Q: What surface does this minibinder cover on its target, an SprT-like domain-containing protein from Bryobacterales?

Target: MRAYRGRLHSGEGPGEQVHAASFLRKRELVLDTSLKHDSIELARILTHEIFHFVWWRLGNRTRLEWQALIEEEFARGAMGELGWSAEARKKCLSVEDRHDRTRIWRDYICESFCDTAAWIYSGVSEHEEFTLKPRFRTIRRDWFDQLTRHHGGALRI

Starting binder: MSEEELKSRLNAKKLVSDFPEYAEELIKEGKATGTYDENGEIKTVRIRMTPEVAKRIMEIIEEARQ

Folding the sequences together gives this model.
Amino acid sequence: MRAYRGRLHSGEGPGEQVHAASFLRKRELVLDTSLKHDSIELARILTHEIFHFVWWRLGNRTRLEWQALIEEEFARGAMGELGWSAEARKKCLSVEDRHDRTRIWRDYICESFCDTAAWIYSGVSEHEEFTLKPRFRTIRRDWFDQLTRHHGGALRI
Amino acid sequence: MSEEELKSRLNAKKLVSDFPEYAEELIKEGKATGTYDENGEIKTVRIRMTPEVAKRIMEIIEEARQ
């Protein structure tokens, strides 16, 4: 399954190969049935995709606070991420992407939020894709704890 | 295998059972649909993510974390 121009396609062709996609304006989630055979990936992917809906409903101030947390990680030389979606995008960032806050940068920021949420909420505590150093993980978890406290212990989905 | 890893695998097993069951319920209720190949086999599942459905999926995930 591949995502291209806001649509899903089967087989070979243009677009990135995906197992799931969220369509925020239509409020739909699409899943590849192959995920039913990999319970760890199902948990991580479901949580990741649901948090795209959470991200969509965050106020701009909150999104900028997350961006500032990530910018501080870069300033401190942090390497790694909490999932392939974020790490792949992080590796593709140019200096110009970071400086000018391009679409590529904004996509990375969103994916870092969603992969971090999957790390916190999916029930999967160990995974080869968790490459961010523990001290940065603690900072991210604290940020999410504050986010949920601000919303009375529950996030709007 | 660590104790933490064992717990993660056990929780993931519960999810593999509970989520497909809920997805089938959603299809039965018209809140989800499948896409099909030329042989009539399901390839993808499309879920209508109302606030109620999203909340229930998160509950299933949280219950599986125990």

A: It covers an exposed strand edge and a neighbouring, largely hydrophobic helix face. Binder K43, V45, I47 and M49 form backbone hydrogen bonds along the target from R27 to T33, while the binder's helices lie over target L46, I50 and F51. All structures and binding outcomes here are computed predictions, and none comes from an experiment.

Q: How does the binder mutant E4Q/I61F compare with the start?

A: It comes out behind in the prediction. Q4 removes a negative charge near target E126, and F61 reaches beyond target L46 to T47 and I50. However, binder A12 loses its packing and M58 leaves target I50, so the larger ring may disturb how the helices sit.

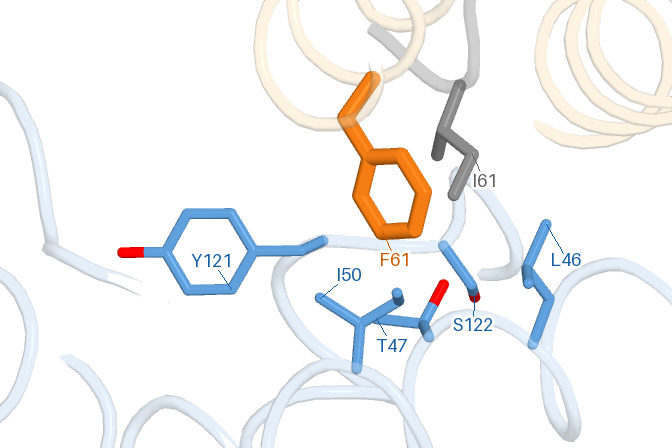
I61F is shown near target L46, T47 and I50, with the old side chain gray, the new one orange and target residues blue. Each close-up shows one of several predicted models, with close polar atoms joined by dashes; the text goes by what most predictions agree on, which may be fewer bonds.

Q: What about E5N/V45L/M58I?

A: The prediction is about level with the start. N5 removes a like charge near target E126 and L45 adds packing against target L31, but I58 gives up target F51 and I157. Gains and losses may cancel.

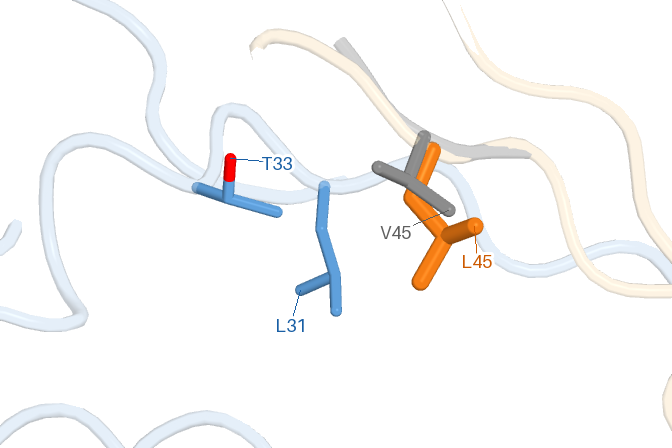
V45L appears beside target L31 and T33.

Q: And M49L?

A: The modelled interface is about as good as before. Leucine keeps the backbone bonds to target R27 and still meets F53, which suggests that methionine's further packing along the target strand is dispensable.

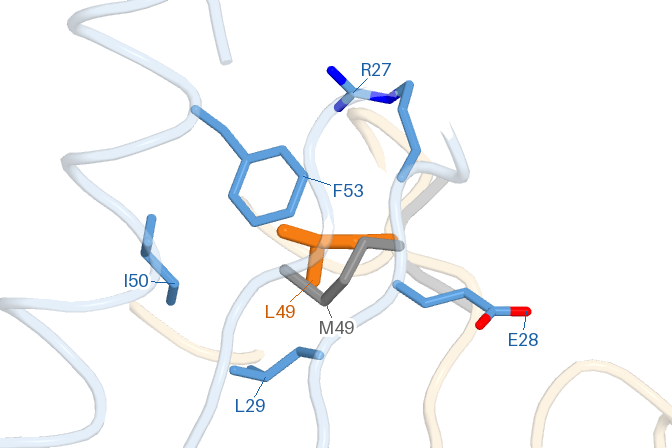
M49L is drawn with target R27, L29 and F53.

Q: What does A12V/K43L/I47F do?

A: The modelled interface deteriorates sharply. The strand pairing survives and F47 adds contact with target L29, but V12 loses target I40 and binder M49 packs less against the strand. Extra bulk may unsettle the fit, though no single mutation can be blamed.

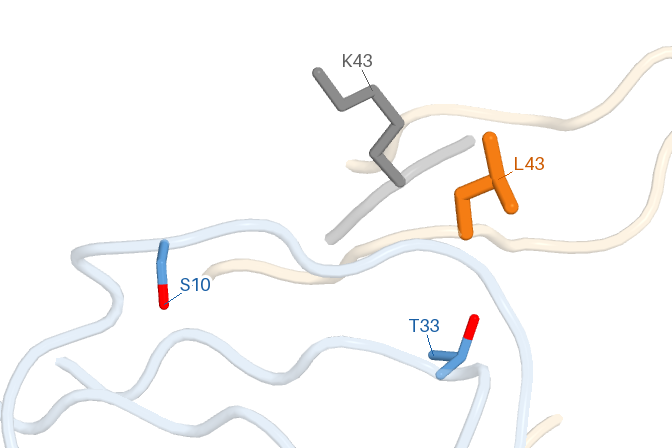
K43L is shown with target S10 and T33.

Q: How does L15Q/E41D fare?

A: It comes out ahead in the prediction and becomes the running best. Binder E41, in a loop, has no steady partner, whereas the shorter D41 forms a salt bridge with target K36. Q15 gives up leucine's contact with target A43, which binder I61 now meets, and binder E4 and E5 no longer sit near the like charge of target E126. The salt bridge plausibly helps, but the mutations arrive together.

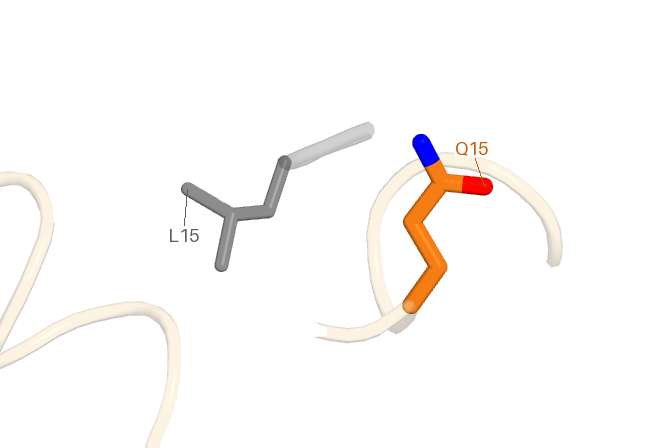
L15Q is shown with the old binder laid onto the new pose.

Q: With those carried forward, what does I57L do?

A: It falls far behind in the prediction. In the binder's second helix, isoleucine touches target L46 and I50, while leucine keeps only I50. The salt bridge from binder D41 also goes. These side chains are equal in size, so the place where they branch seems to matter.

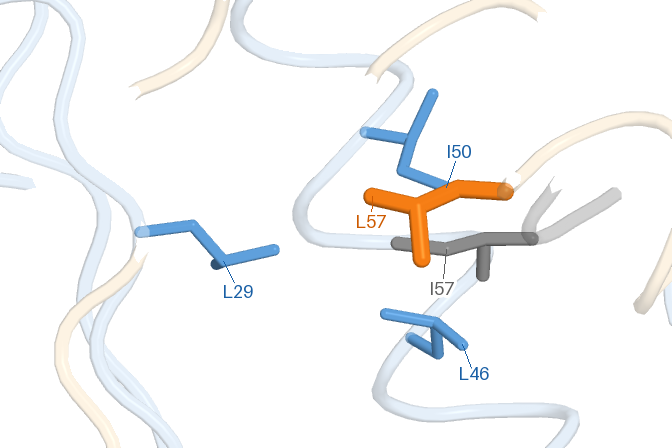
I57L appears with target L29, L46 and I50.

Q: And V16I/F19Q/I57A?

A: This mutant comes out far behind, with no reliable predicted placement on the target. In the running best, V16 only grazes the target, but F19 lies against target L31, L35, L42 and L46, and I57 against L46 and I50. A polar glutamine and a small alanine probably strip away that hydrophobic support.

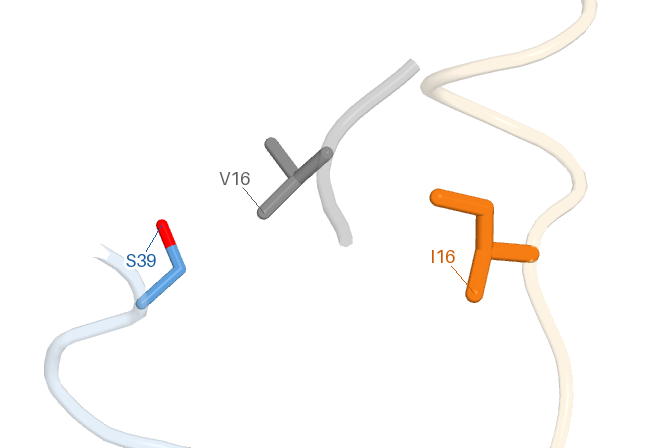
V16I is shown near target S39, with the mutant laid onto the earlier design's pose.

Q: What happens with A23I/M49P/R65K?

A: The modelled interface deteriorates greatly. Proline has no amide hydrogen to donate, and P49 loses the backbone pairing with target R27, along with packing on L29. K65 gains a hydrogen bond to the backbone of target Y121, while I23 finds no steady partner. The shortened strand pairing is a plausible cause, though it is not isolated.

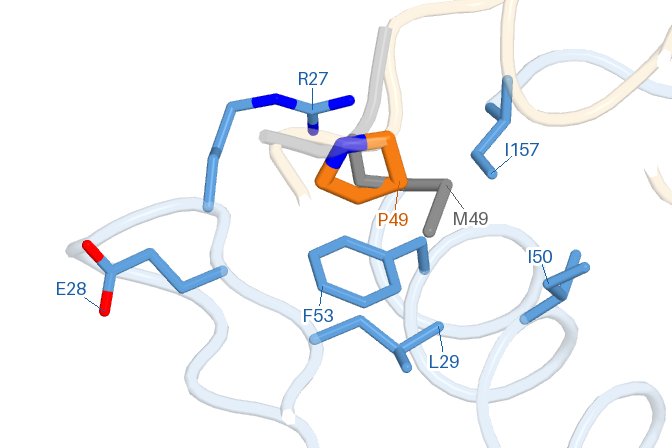
M49P is drawn with target R27, E28, L29 and F53.

Q: What about V45S alone?

A: It comes out behind in the prediction. Serine keeps the backbone bond to target L31 but loses valine's packing against it. Since leucine appears here in a mutant that holds level, this strand position seems to prefer a hydrophobic side chain.

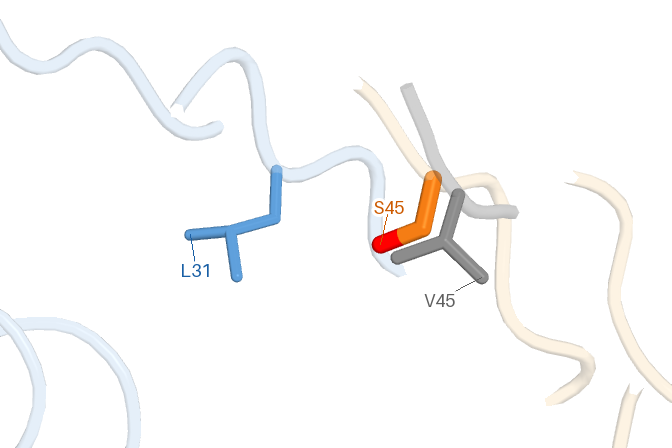
V45S is shown beside target L31.

Q: How does D41E/I57M/I61W do?

A: It lands far behind in the prediction. Returning to E41 removes the salt bridge with target K36. M57 trades target L46 for L29, and W61 trades target A43 and S122 for I50 and Y121. The whole binder shifts, perhaps to accommodate the bulky tryptophan, and loses packing on target L35.

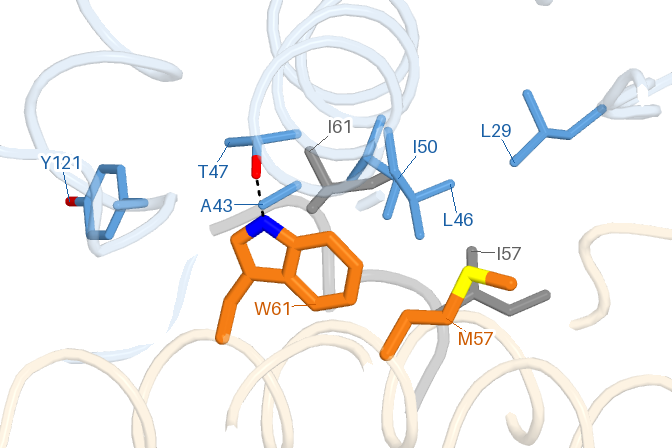
I61W and I57M appear with target L29, L46, I50 and Y121, with the old binder laid onto the new pose.

Q: And A54Q?

A: The modelled interface deteriorates severely. Alanine rests against target I157, whereas glutamine reaches target I50 and hydrogen-bonds to R57. Meanwhile binder M49 loses a hydrogen bond to target R27, and binder M58 leaves target T47. This part of the second helix seems to have little room for a long side chain, even one that makes a new bond.

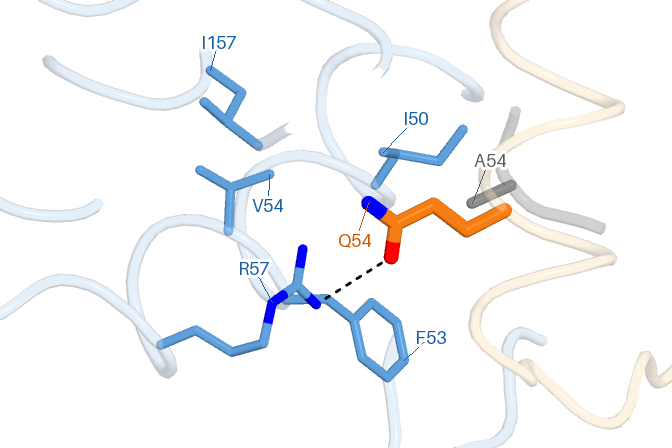
A54Q is drawn with target I50, R57 and I157.

Q: What does M49W do?

A: It comes out far behind, and the prediction gives no dependable bound arrangement. Methionine fits against target L29 and F53 while its backbone pairs with R27. A rigid indole may be too large for that space.

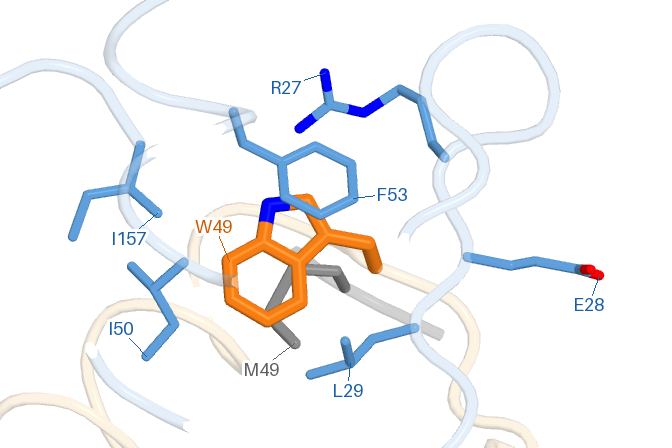
M49W is shown with target R27, L29 and F53.

Q: And M49F/R65L?

A: This mutant also trails far behind in the prediction. F49 touches more of the target than methionine does, including I50 and I157, and L65 adds target S39 and I40. Yet a hydrogen bond to target R27 disappears, as does binder V45's packing on target L31. Taken with M49W, this suggests that aromatic bulk suits position 49 poorly, although R65L may contribute.

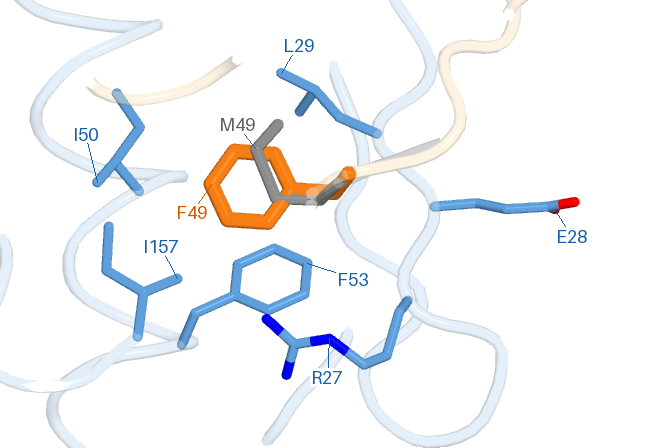
M49F appears among target R27, L29, I50, F53 and I157.

Q: How about K43R/R46M?

A: The modelled interface deteriorates. R43 makes a backbone bond with target T33, and M46 still lies across target E28 and V30. Being neutral, however, methionine cannot keep arginine's salt bridge to E28. Binder D41's salt bridge goes too, so lost charge pairing may explain the decline.

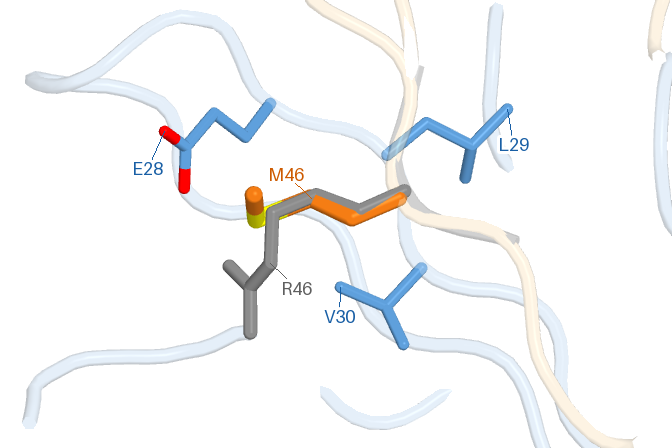
R46M is drawn with target E28, L29 and V30.

Q: What comes of R48M/M58F?

A: It holds roughly level in the prediction and is not carried forward. Position 48 only brushes the target with either side chain. F58 retains methionine's contacts with target T47 and I50 and adds F51, so a ring seems to fit here without clear benefit.

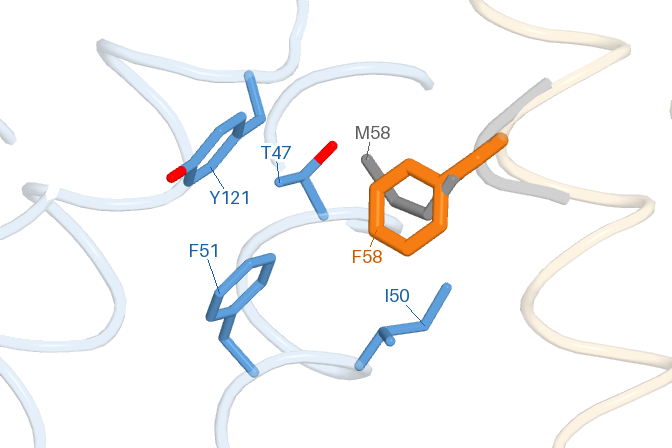
M58F is shown with target T47, I50 and F51.

Q: And V16K/I42F?

A: The modelled interface neither improves nor deteriorates appreciably, so the running best stays. K16 loses valine's faint touch on target S39. F42 gives up isoleucine's packing on target L35 and only skims T33. Neither of the old contacts appears essential.

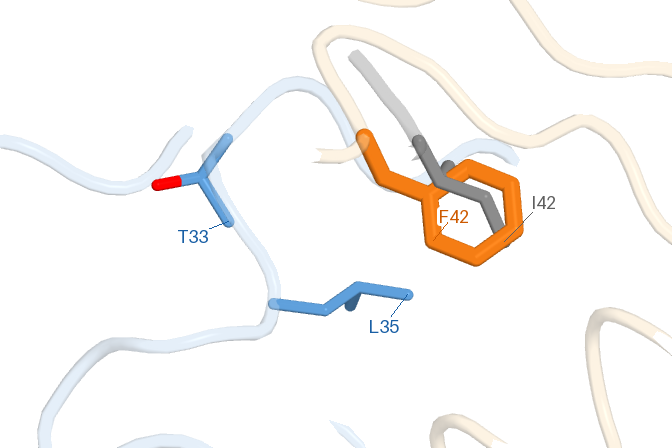
I42F appears near target T33 and L35.

Q: What about I42L/I47L?

A: It comes out behind in the prediction. Binder L42 exchanges packing on target L35 for a backbone hydrogen bond to T33, and binder L47 adds packing on target L29 while staying paired with it. Elsewhere, binder F19 and P20 leave target L35, and M58 leaves target T47. These mixed changes do not clearly explain the result.

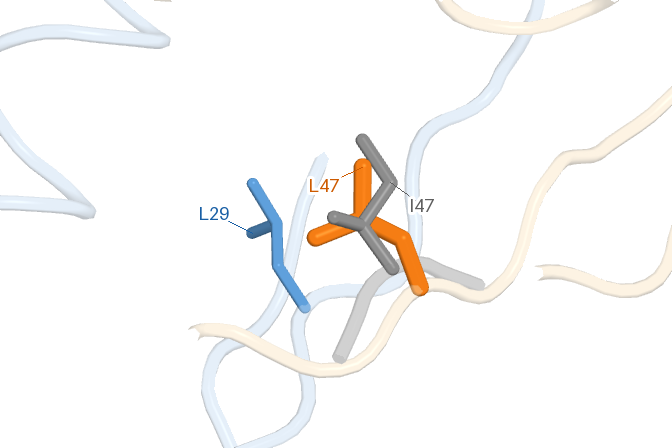
I47L is shown beside target L29.

Q: How does S17T/E24R/A54G fare?

A: The modelled interface improves, and this mutant becomes the running best. T17, like serine, just grazes target S39, and position 24 has no steady target contact before or after. G54 touches target I157 more lightly than alanine, while binder M49 gains packing on target R27 and I157. Removing the methyl group may let M49 settle in, which would fit the A54Q result, but the credit cannot be assigned to glycine alone.

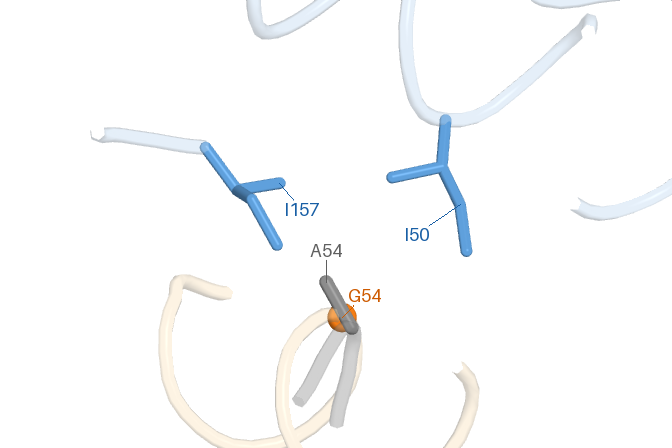
A54G is drawn with target I50 and I157.

Q: On that background, what does P20L do?

A: It comes out ahead in the prediction and is kept. P20 has no steady target contact and L20 only brushes target T33, so direct packing explains little. Along the same helix, binder S8 and Q15 gain hydrogen bonds to the backbones of target G123 and A43, respectively, and A12 meets target S39, although some packing is lost elsewhere. Proline strains a helix, so replacing it may let this one sit better.

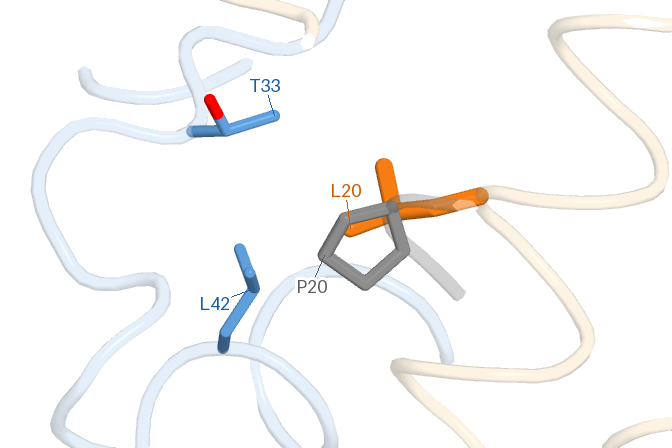
P20L appears with target T33 and L42.

Q: Which design is best overall?

A: The one carrying L15Q/S17T/P20L/E24R/E41D/A54G. It comes out far ahead of the start in the prediction, with a confidently modelled interface.

Final binder: MSEEELKSRLNAKKQVTDFLEYARELIKEGKATGTYDENGDIKTVRIRMTPEVGKRIMEIIEEARQ

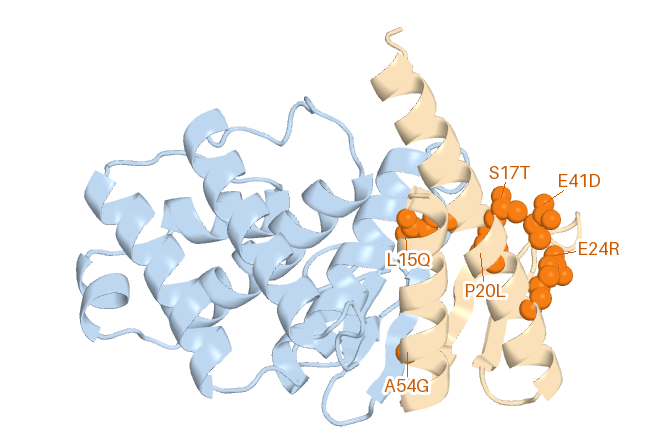
The whole final complex is shown with the target pale blue, the binder pale orange and the side chains that differ from the start as orange spheres.

Q: What does this target want from a binder?

A: The predictions favor a strand that pairs with the target's edge through binder positions 43, 45, 47 and 49, with a hydrophobic side chain at 45 and methionine or leucine at 49. Beside it, they favor hydrophobic F19, I57, M58 and I61 over the target's helices, with isoleucine in particular at 57. At the rim, the better designs pair binder R46 with target E28 and binder D41 with target K36. They also have a small residue at binder position 54, and leucine does better than proline at 20.

The predictions disfavor glutamine at 54, serine at 45 and tryptophan at 49. Less certainly, because other mutations accompany them, they disfavor proline or phenylalanine at 49, aromatic rings at 61 and a polar residue at 19. Larger side chains often add contacts on this surface without improving predicted binding, so what a mutation displaces deserves as much attention as what it touches.